# Side-chain swaps in a minibinder against 3-hydroxyacyl-ACP dehydratase

The target was a 3-hydroxyacyl-ACP dehydratase from unclassified Bacteroidota.

Target sequence: MLINDLYKYNIISKTDSEIRASIILNKDNLIYKGHFPNIPITPGVCQILIIKEILKKELKINLMIELLSEVKFLAMHNPLEKAQIESIINYKYTDTGRISVTGLLYSDEIKYLKFKGEFK

Starting binder: MDLDDFEFTVTLRPPPDDGEGVLKFERKRGGKVQKTVRIENEDEIAAALNDNPDDPLFKARLKDAIALYRLVQQ

Computed backbone of the complex, before any changes:
Amino acid sequence: MLINDLYKYNIISKTDSEIRASIILNKDNLIYKGHFPNIPITPGVCQILIIKEILKKELKINLMIELLSEVKFLAMHNPLEKAQIESIINYKYTDTGRISVTGLLYSDEIKYLKFKGEFK
Amino acid sequence: MDLDDFEFTVTLRPPPDDGEGVLKFERKRGGKVQKTVRIENEDEIAAALNDNPDDPLFKARLKDAIALYRLVQQ
């Protein structure tokens, strides 16, 4: 849904429990109109959806957000200041067939968002 | 206001069989909760947006939390 419209991504590394990805945001996407009238900001909900879509594509499964036990909004992301960001995605299949996920979005010294949740 | 000193956190619980999910949205400073918004159903969303501070950052993060709440409700 958001892939190739809001962002593109490349895999930096992938294991059975961790994905590291480089993400390039499309600063011309319509979602950047209307946030702080003069400052484009990547919505936190979109950041979580980006991680979900990367997981879906890389694991070749359908995913729905079941639970978000913690979401921390740490810094605002402005694609005009930094279009390329990185993600660390840690995941583990649970006994119930759900996927336990921890996600981090950051660039250099700035962490934008961290979350913990379960997908199914 | 010093935007770098605030942390915003969201906790979302899935809907039970006969109800709706629960959203807890918190603004923290130095690890201490400064403001809490709790939404237990869709009818409370309009009030949460209208009755809380009009600070742009607070509103932007609350709108993020509400969007996440609606995703979990589906």

All structures and outcomes here were computed, and none was tested in the laboratory.

## L12R/L57V/V72F

L12R/L57V/V72F lowered predicted affinity relative to the starting design. In the binder's first strand, Arg12 kept the backbone hydrogen bond to target Leu68 but lost leucine's nonpolar contact with it. In the second helix, the shorter Val57 no longer reached target Phe36. These losses may have outweighed Phe72's broader coverage of target residues Ile65 to Leu68.

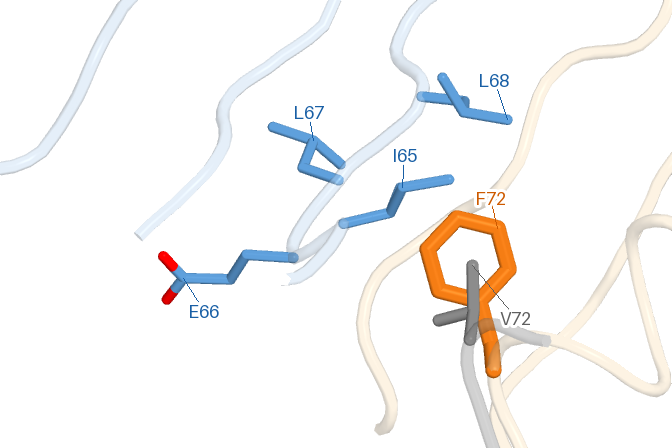
V72F beside target Ile65, Glu66, Leu67 and Leu68, with the old side chain gray, the new one orange and target residues blue. The close-ups each come from a single predicted structure, whose polar contacts are dashed; some don't hold up in repeat predictions, and the text doesn't count them.

## F8L/T9E/L12F

Predicted binding was much weaker with F8L/T9E/L12F. Binder residue 8 switched its backbone hydrogen bond from target Phe73 to Val71, and residues 10 and 12 lost theirs, suggesting that the strand had slipped out of register. Binder Glu9, like the threonine before it, only grazed the target.

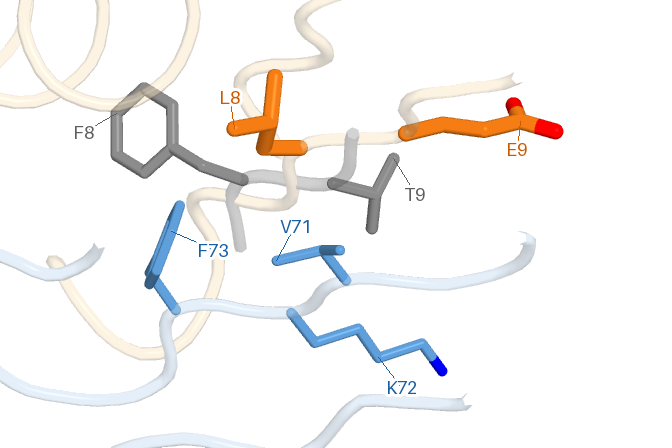
F8L and T9E with target Val71, Lys72 and Phe73.

## F8Y/L12V/D64S

The F8Y/L12V/D64S variant was predicted to bind better and became the current lead. Binder Tyr8 and Val12 preserved their predecessors' strand contacts. On the helix, Ser64 kept aspartate's hydrogen bonds to the backbone of target Gly44 and Val45, while trading contact with Pro43 and Phe73 for packing against Val45. A neutral hydroxyl costs less to bury than a carboxylate, which may have helped, although no swap was isolated.

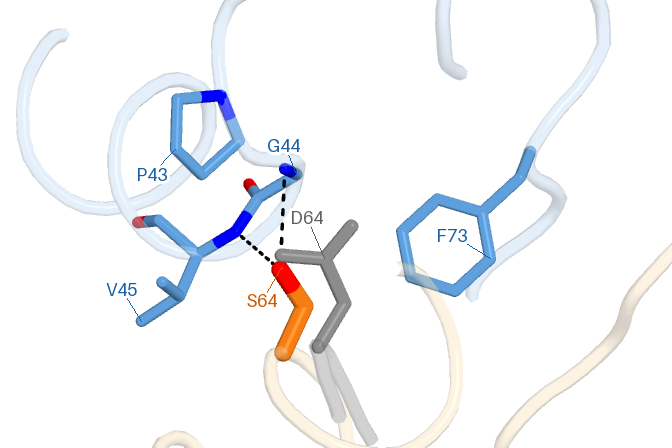
D64S among target Pro43, Gly44, Val45 and Phe73.

## Y8N/T11I/R61S

The calculation strongly disfavored Y8N/T11I/R61S. Lacking a hydroxyl, binder Ile11 lost threonine's hydrogen bond to the backbone of target Ser69. Binder Asn8 and Ser61 still touched target Phe73, but these smaller polar side chains probably covered its ring less well.

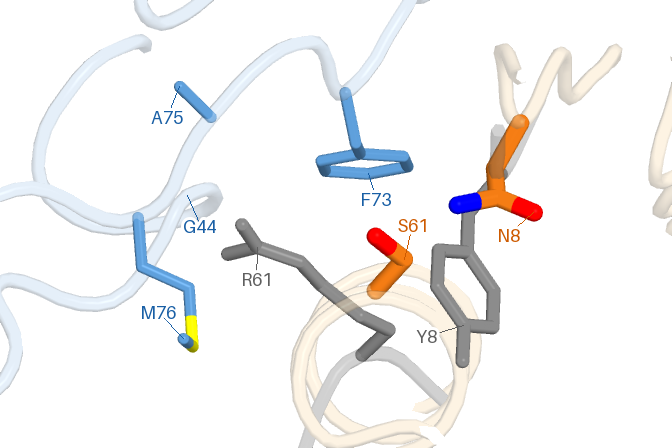
Y8N and R61S with target Gly44, Phe73, Ala75 and Met76.

## E7Y/L71F

E7Y/L71F was predicted to be deleterious. Near the helix end, binder Phe71 added target Val45 to leucine's contacts with Leu49 and Ile65. On the strand, however, Tyr7 found no stable partner, and Tyr8 lost both its hydrogen bond and its packing with target Phe73. The disturbed strand pairing plausibly cost more than the helix gained.

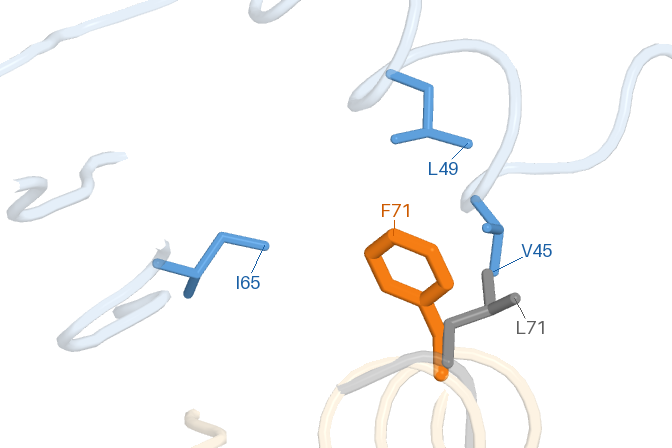
L71F near target Val45, Leu49 and Ile65, with the old binder superimposed on the new pose.

## T11F/R61W

Predicted affinity was lower for T11F/R61W. Binder Trp61 reached beyond target Phe73 to Ala75 and Met76. Binder Phe11 gained contact with target Leu67 but gave up the hydrogen bond to Ser69, and binder Leu57 lost target Phe36. The added aromatic surface apparently did not compensate.

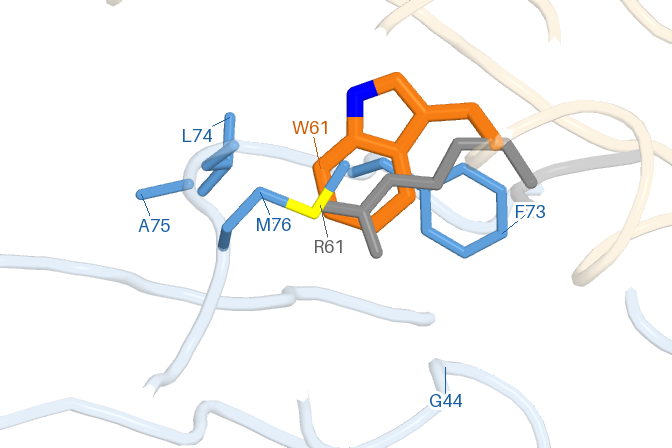
R61W beside target Gly44, Phe73, Leu74, Ala75 and Met76.

## A60F/R61Y

A60F/R61Y strengthened predicted binding and was carried forward. Binder Ala60 had made no lasting contact, whereas Phe60 lay against target His35, Ile41 and Pro43, loop residues that offer a ring plenty of surface. Binder Tyr61 kept arginine's contact with target Phe73, and the unchanged binder Leu3 settled against target Leu74, Ala75 and Met76. Either swap could have contributed.

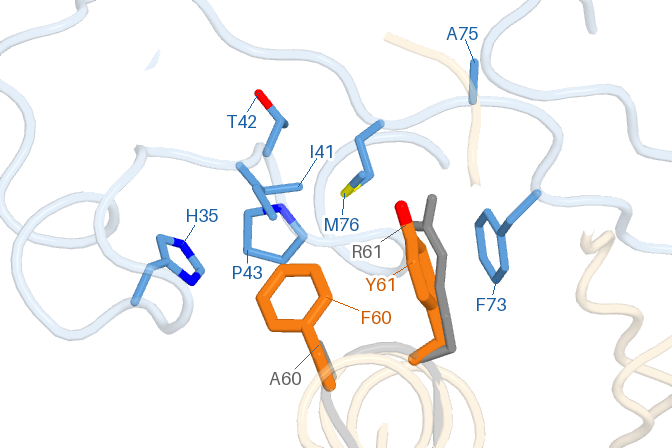
A60F and R61Y with target His35, Ile41, Pro43, Phe73 and Met76.

## L3V/T11F/F60Q/S64A

L3V/T11F/F60Q/S64A was predicted to bind far worse than the current lead. In the binder's N-terminal loop, the shorter Val3 lost leucine's contacts, while on the helix Gln60 left the ring's site for target Phe36 and Met76. Removing the hydroxyls at binder positions 11 and 64 also eliminated hydrogen bonds to target Ser69, Gly44 and Val45, possibly leaving backbone groups unsatisfied.

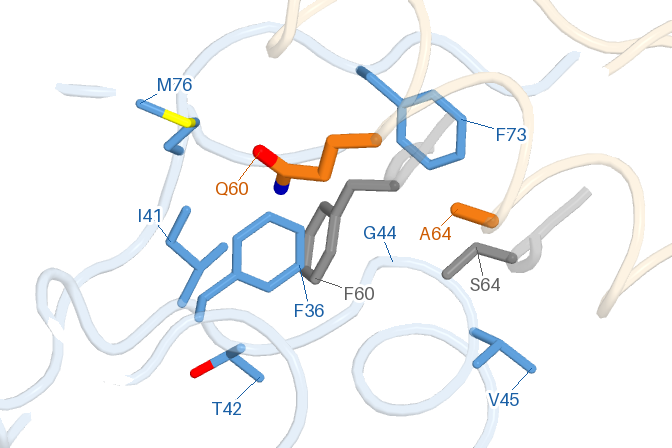
F60Q and S64A with target Phe36, Ile41, Gly44, Val45, Phe73 and Met76.

## F60R/S64D/L68F/L71I

With F60R/S64D/L68F/L71I, predicted affinity fell sharply. Binder Arg60 hydrogen-bonded to target His35 but lost Pro43, and binder Ile71 lost target Leu49. The binder's Asp64 retained serine's hydrogen bonds, and its Phe68 touched more of the target than leucine had. Buried charge or crowding may explain why those extra contacts were not enough.

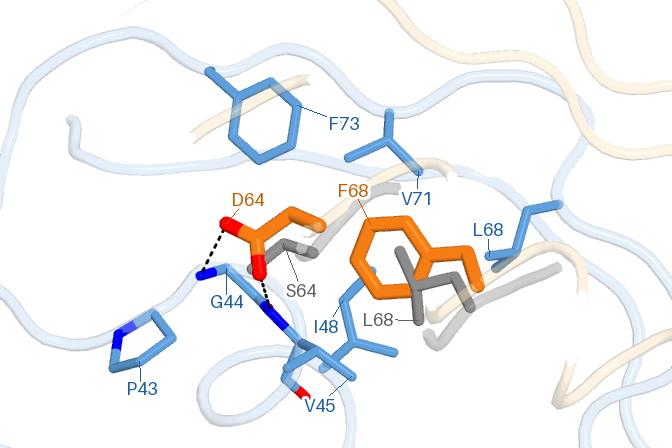
L68F and S64D among target Gly44, Val45, Ile48, Leu68, Val71 and Phe73.

## M1V/R13Y

M1V/R13Y was predicted to be neutral and was not kept. Binder Met1 had only brushed the target, and Val1 made no persistent contact. Binder Tyr13 loosened arginine's contact with target Leu67, which suggests that this contact mattered little.

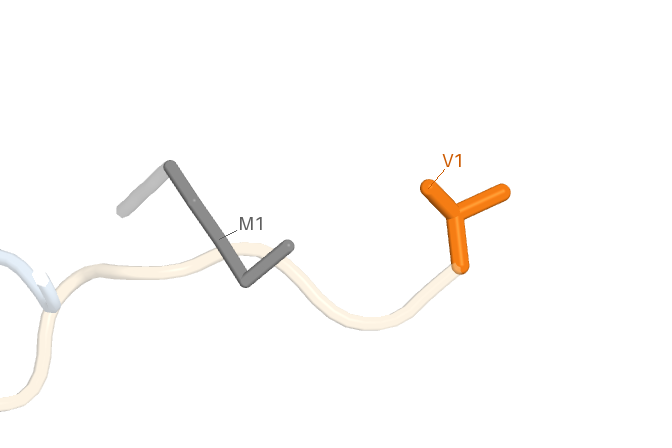
M1V, with the old binder superimposed on the new pose and no target residue near enough to draw.

## L3P/L68H/L71Q

L3P/L68H/L71Q greatly weakened predicted binding. Binder Pro3 lost leucine's hold on the target, and Gln71 kept only target Leu49. Binder His68 exchanged packing against target Val45 and Leu68 for hydrogen bonds to Glu66 and Ser69. Nearby, binder Thr11 lost its bond to target Ser69, which paired with binder Val12 instead. Polar groups seem ill suited to this hydrophobic patch.

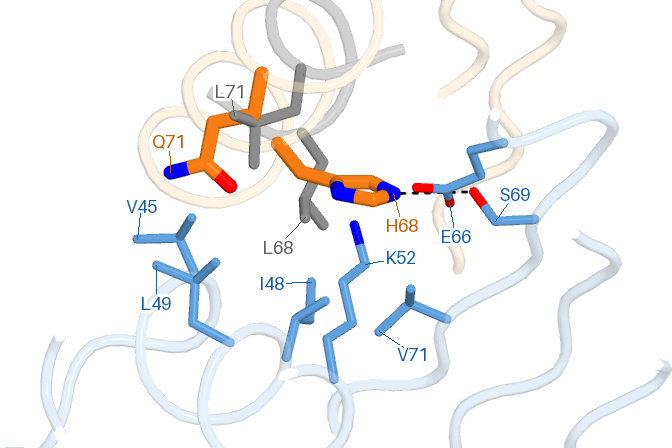
L68H and L71Q with target Val45, Ile48, Leu49, Glu66 and Ser69.

## L3A/Y8E/R13K/L68M

The calculation disfavored L3A/Y8E/R13K/L68M. Binder Ala3 lost the target's Leu74–Met76 loop, and binder Lys13 only skimmed target Leu67. Binder Glu8 kept its backbone pairing but put a charge beside target Phe73, probably a poorer partner than tyrosine. Binder Met68 made wider contacts than leucine without rescuing the variant.

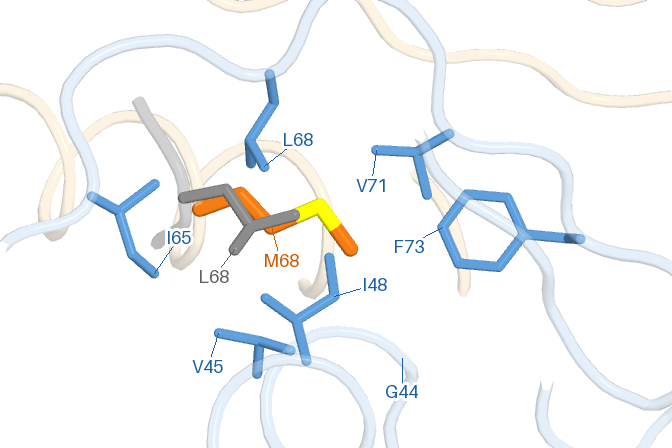
L68M among target Gly44, Val45, Ile48, Leu68, Val71 and Phe73.

## M1V/V10A/L57V/Y61I

Predicted affinity was higher with M1V/V10A/L57V/Y61I, which became the current lead. Binder Val1 now nestled among target Phe36, Ile39, Ile41 and Met76. On the helix, Val57 added target Phe36, and Ile61 added target Met76 while retaining Phe73. Binder Ala10 shed valine's packing but kept the backbone bond to target Val71.

The branched side chains may have formed a shared hydrophobic cluster over the target's loops. M1V and L57V had each appeared earlier without these new contacts, so their effects seem to depend on their neighbors.

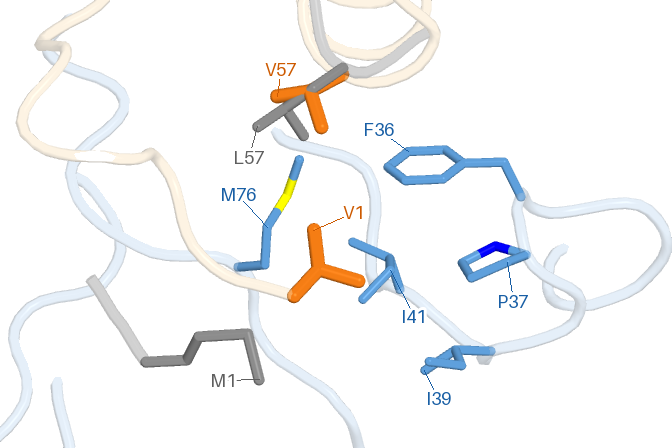
M1V and L57V near target Phe36, Pro37, Ile39, Ile41 and Met76, with the old binder superimposed on the new pose.

## L3M/Q73I

L3M/Q73I left predicted binding about the same, and the current lead stood. Binder Met3, long and nonpolar like leucine, held the same loop contacts and added target Phe73. Binder position 73 stayed out of the interface with either side chain.

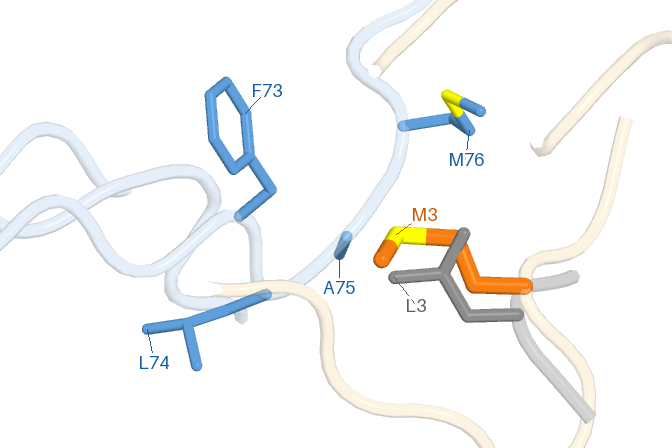
L3M beside target Phe73, Leu74, Ala75 and Met76.

## T11S/K28L/Q73I

T11S/K28L/Q73I was neither favored nor disfavored by the calculation, and was not adopted. Binder positions 28, in the second strand, and 73 engaged no target residue consistently. Binder Ser11 lost threonine's hydrogen bond to target Ser69. That bond therefore looks dispensable here, a warning against blaming earlier setbacks on its loss alone.

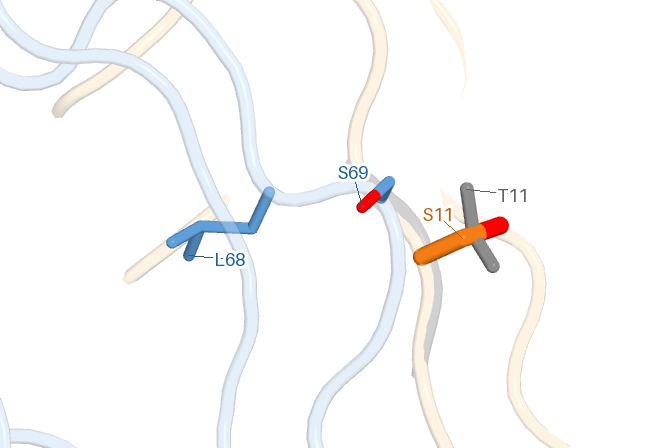
T11S next to target Leu68 and Ser69.

## V1A/F25E

V1A/F25E was predicted to be strongly deleterious. The binder could not be placed reliably, so contacts cannot explain the result. Alanine would offer the target's loops less surface than Val1 had. Binder Phe25, in the second strand, had hardly met the target, so a charge there may instead have destabilized the binder's own fold.

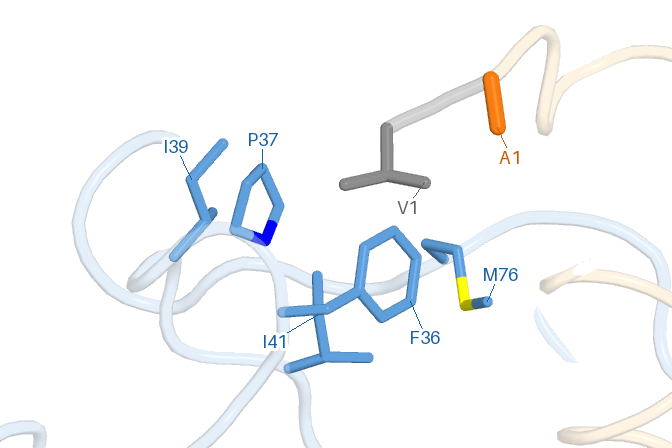
V1A near target Phe36, Pro37, Ile39, Ile41 and Met76, with the variant superimposed on the earlier design's pose.

## V12A/F60L/I61R/S64E

The V12A/F60L/I61R/S64E variant was predicted to bind worse. Binder Leu60 lost the ring's contacts with target His35, Ile41 and Pro43, while binder Ala12 and Arg61 lost packing against target Leu68 and Met76, respectively. The longer binder Glu64 hydrogen-bonded to target Gly44 but no longer to Val45. Binder Val1 also left most of its partners, suggesting that the hydrophobic cluster had loosened.

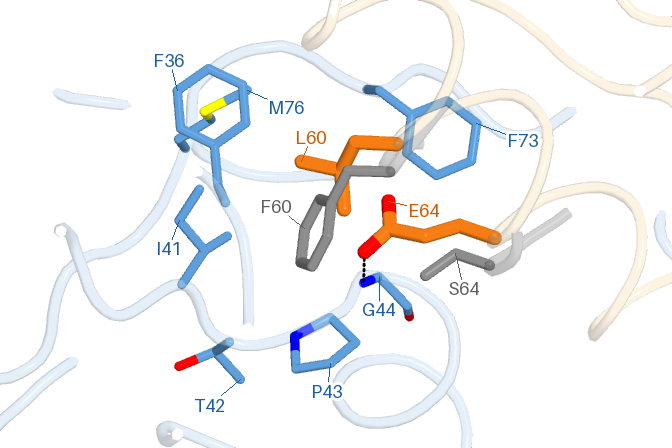
F60L and S64E with target Phe36, Ile41, Pro43, Gly44, Phe73 and Met76.

## The final design and what the target wants

The best design carried M1V/F8Y/V10A/L12V/L57V/A60F/R61I/D64S and was predicted to bind far better than the start, with a confidently modelled interface.

Final binder: VDLDDFEYTATVRPPPDDGEGVLKFERKRGGKVQKTVRIENEDEIAAALNDNPDDPVFKFILKSAIALYRLVQQ

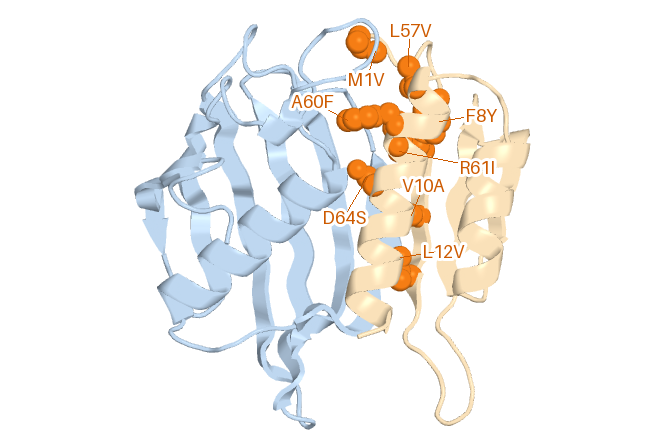
The final complex, with the target pale blue, the binder pale orange and side chains that differ from the start as orange spheres.

Because swaps came in groups, preferences at single positions are inferences. The predictions favored a binder strand held in register, with positions 8, 10 and 12 bonded to the backbone of target Phe73, Val71 and Leu68. An aromatic residue suited position 8, alanine sufficed at 10, and valine suited 12.

Against the target's loops, the predictions favored binder Phe60 alongside branched nonpolar residues at 1, 57 and 61, with leucine or methionine at 3. Against the target's helix, they favored a small, neutral hydrogen-bonding residue, serine, at binder position 64 and leucines at 68 and 71.

The changes to avoid were those recurring in variants with weaker predicted binding: disrupted strand pairing, a shortened side chain at binder position 3, bulky residues at 11 or 12, and polar or charged groups facing the target's hydrophobic patches.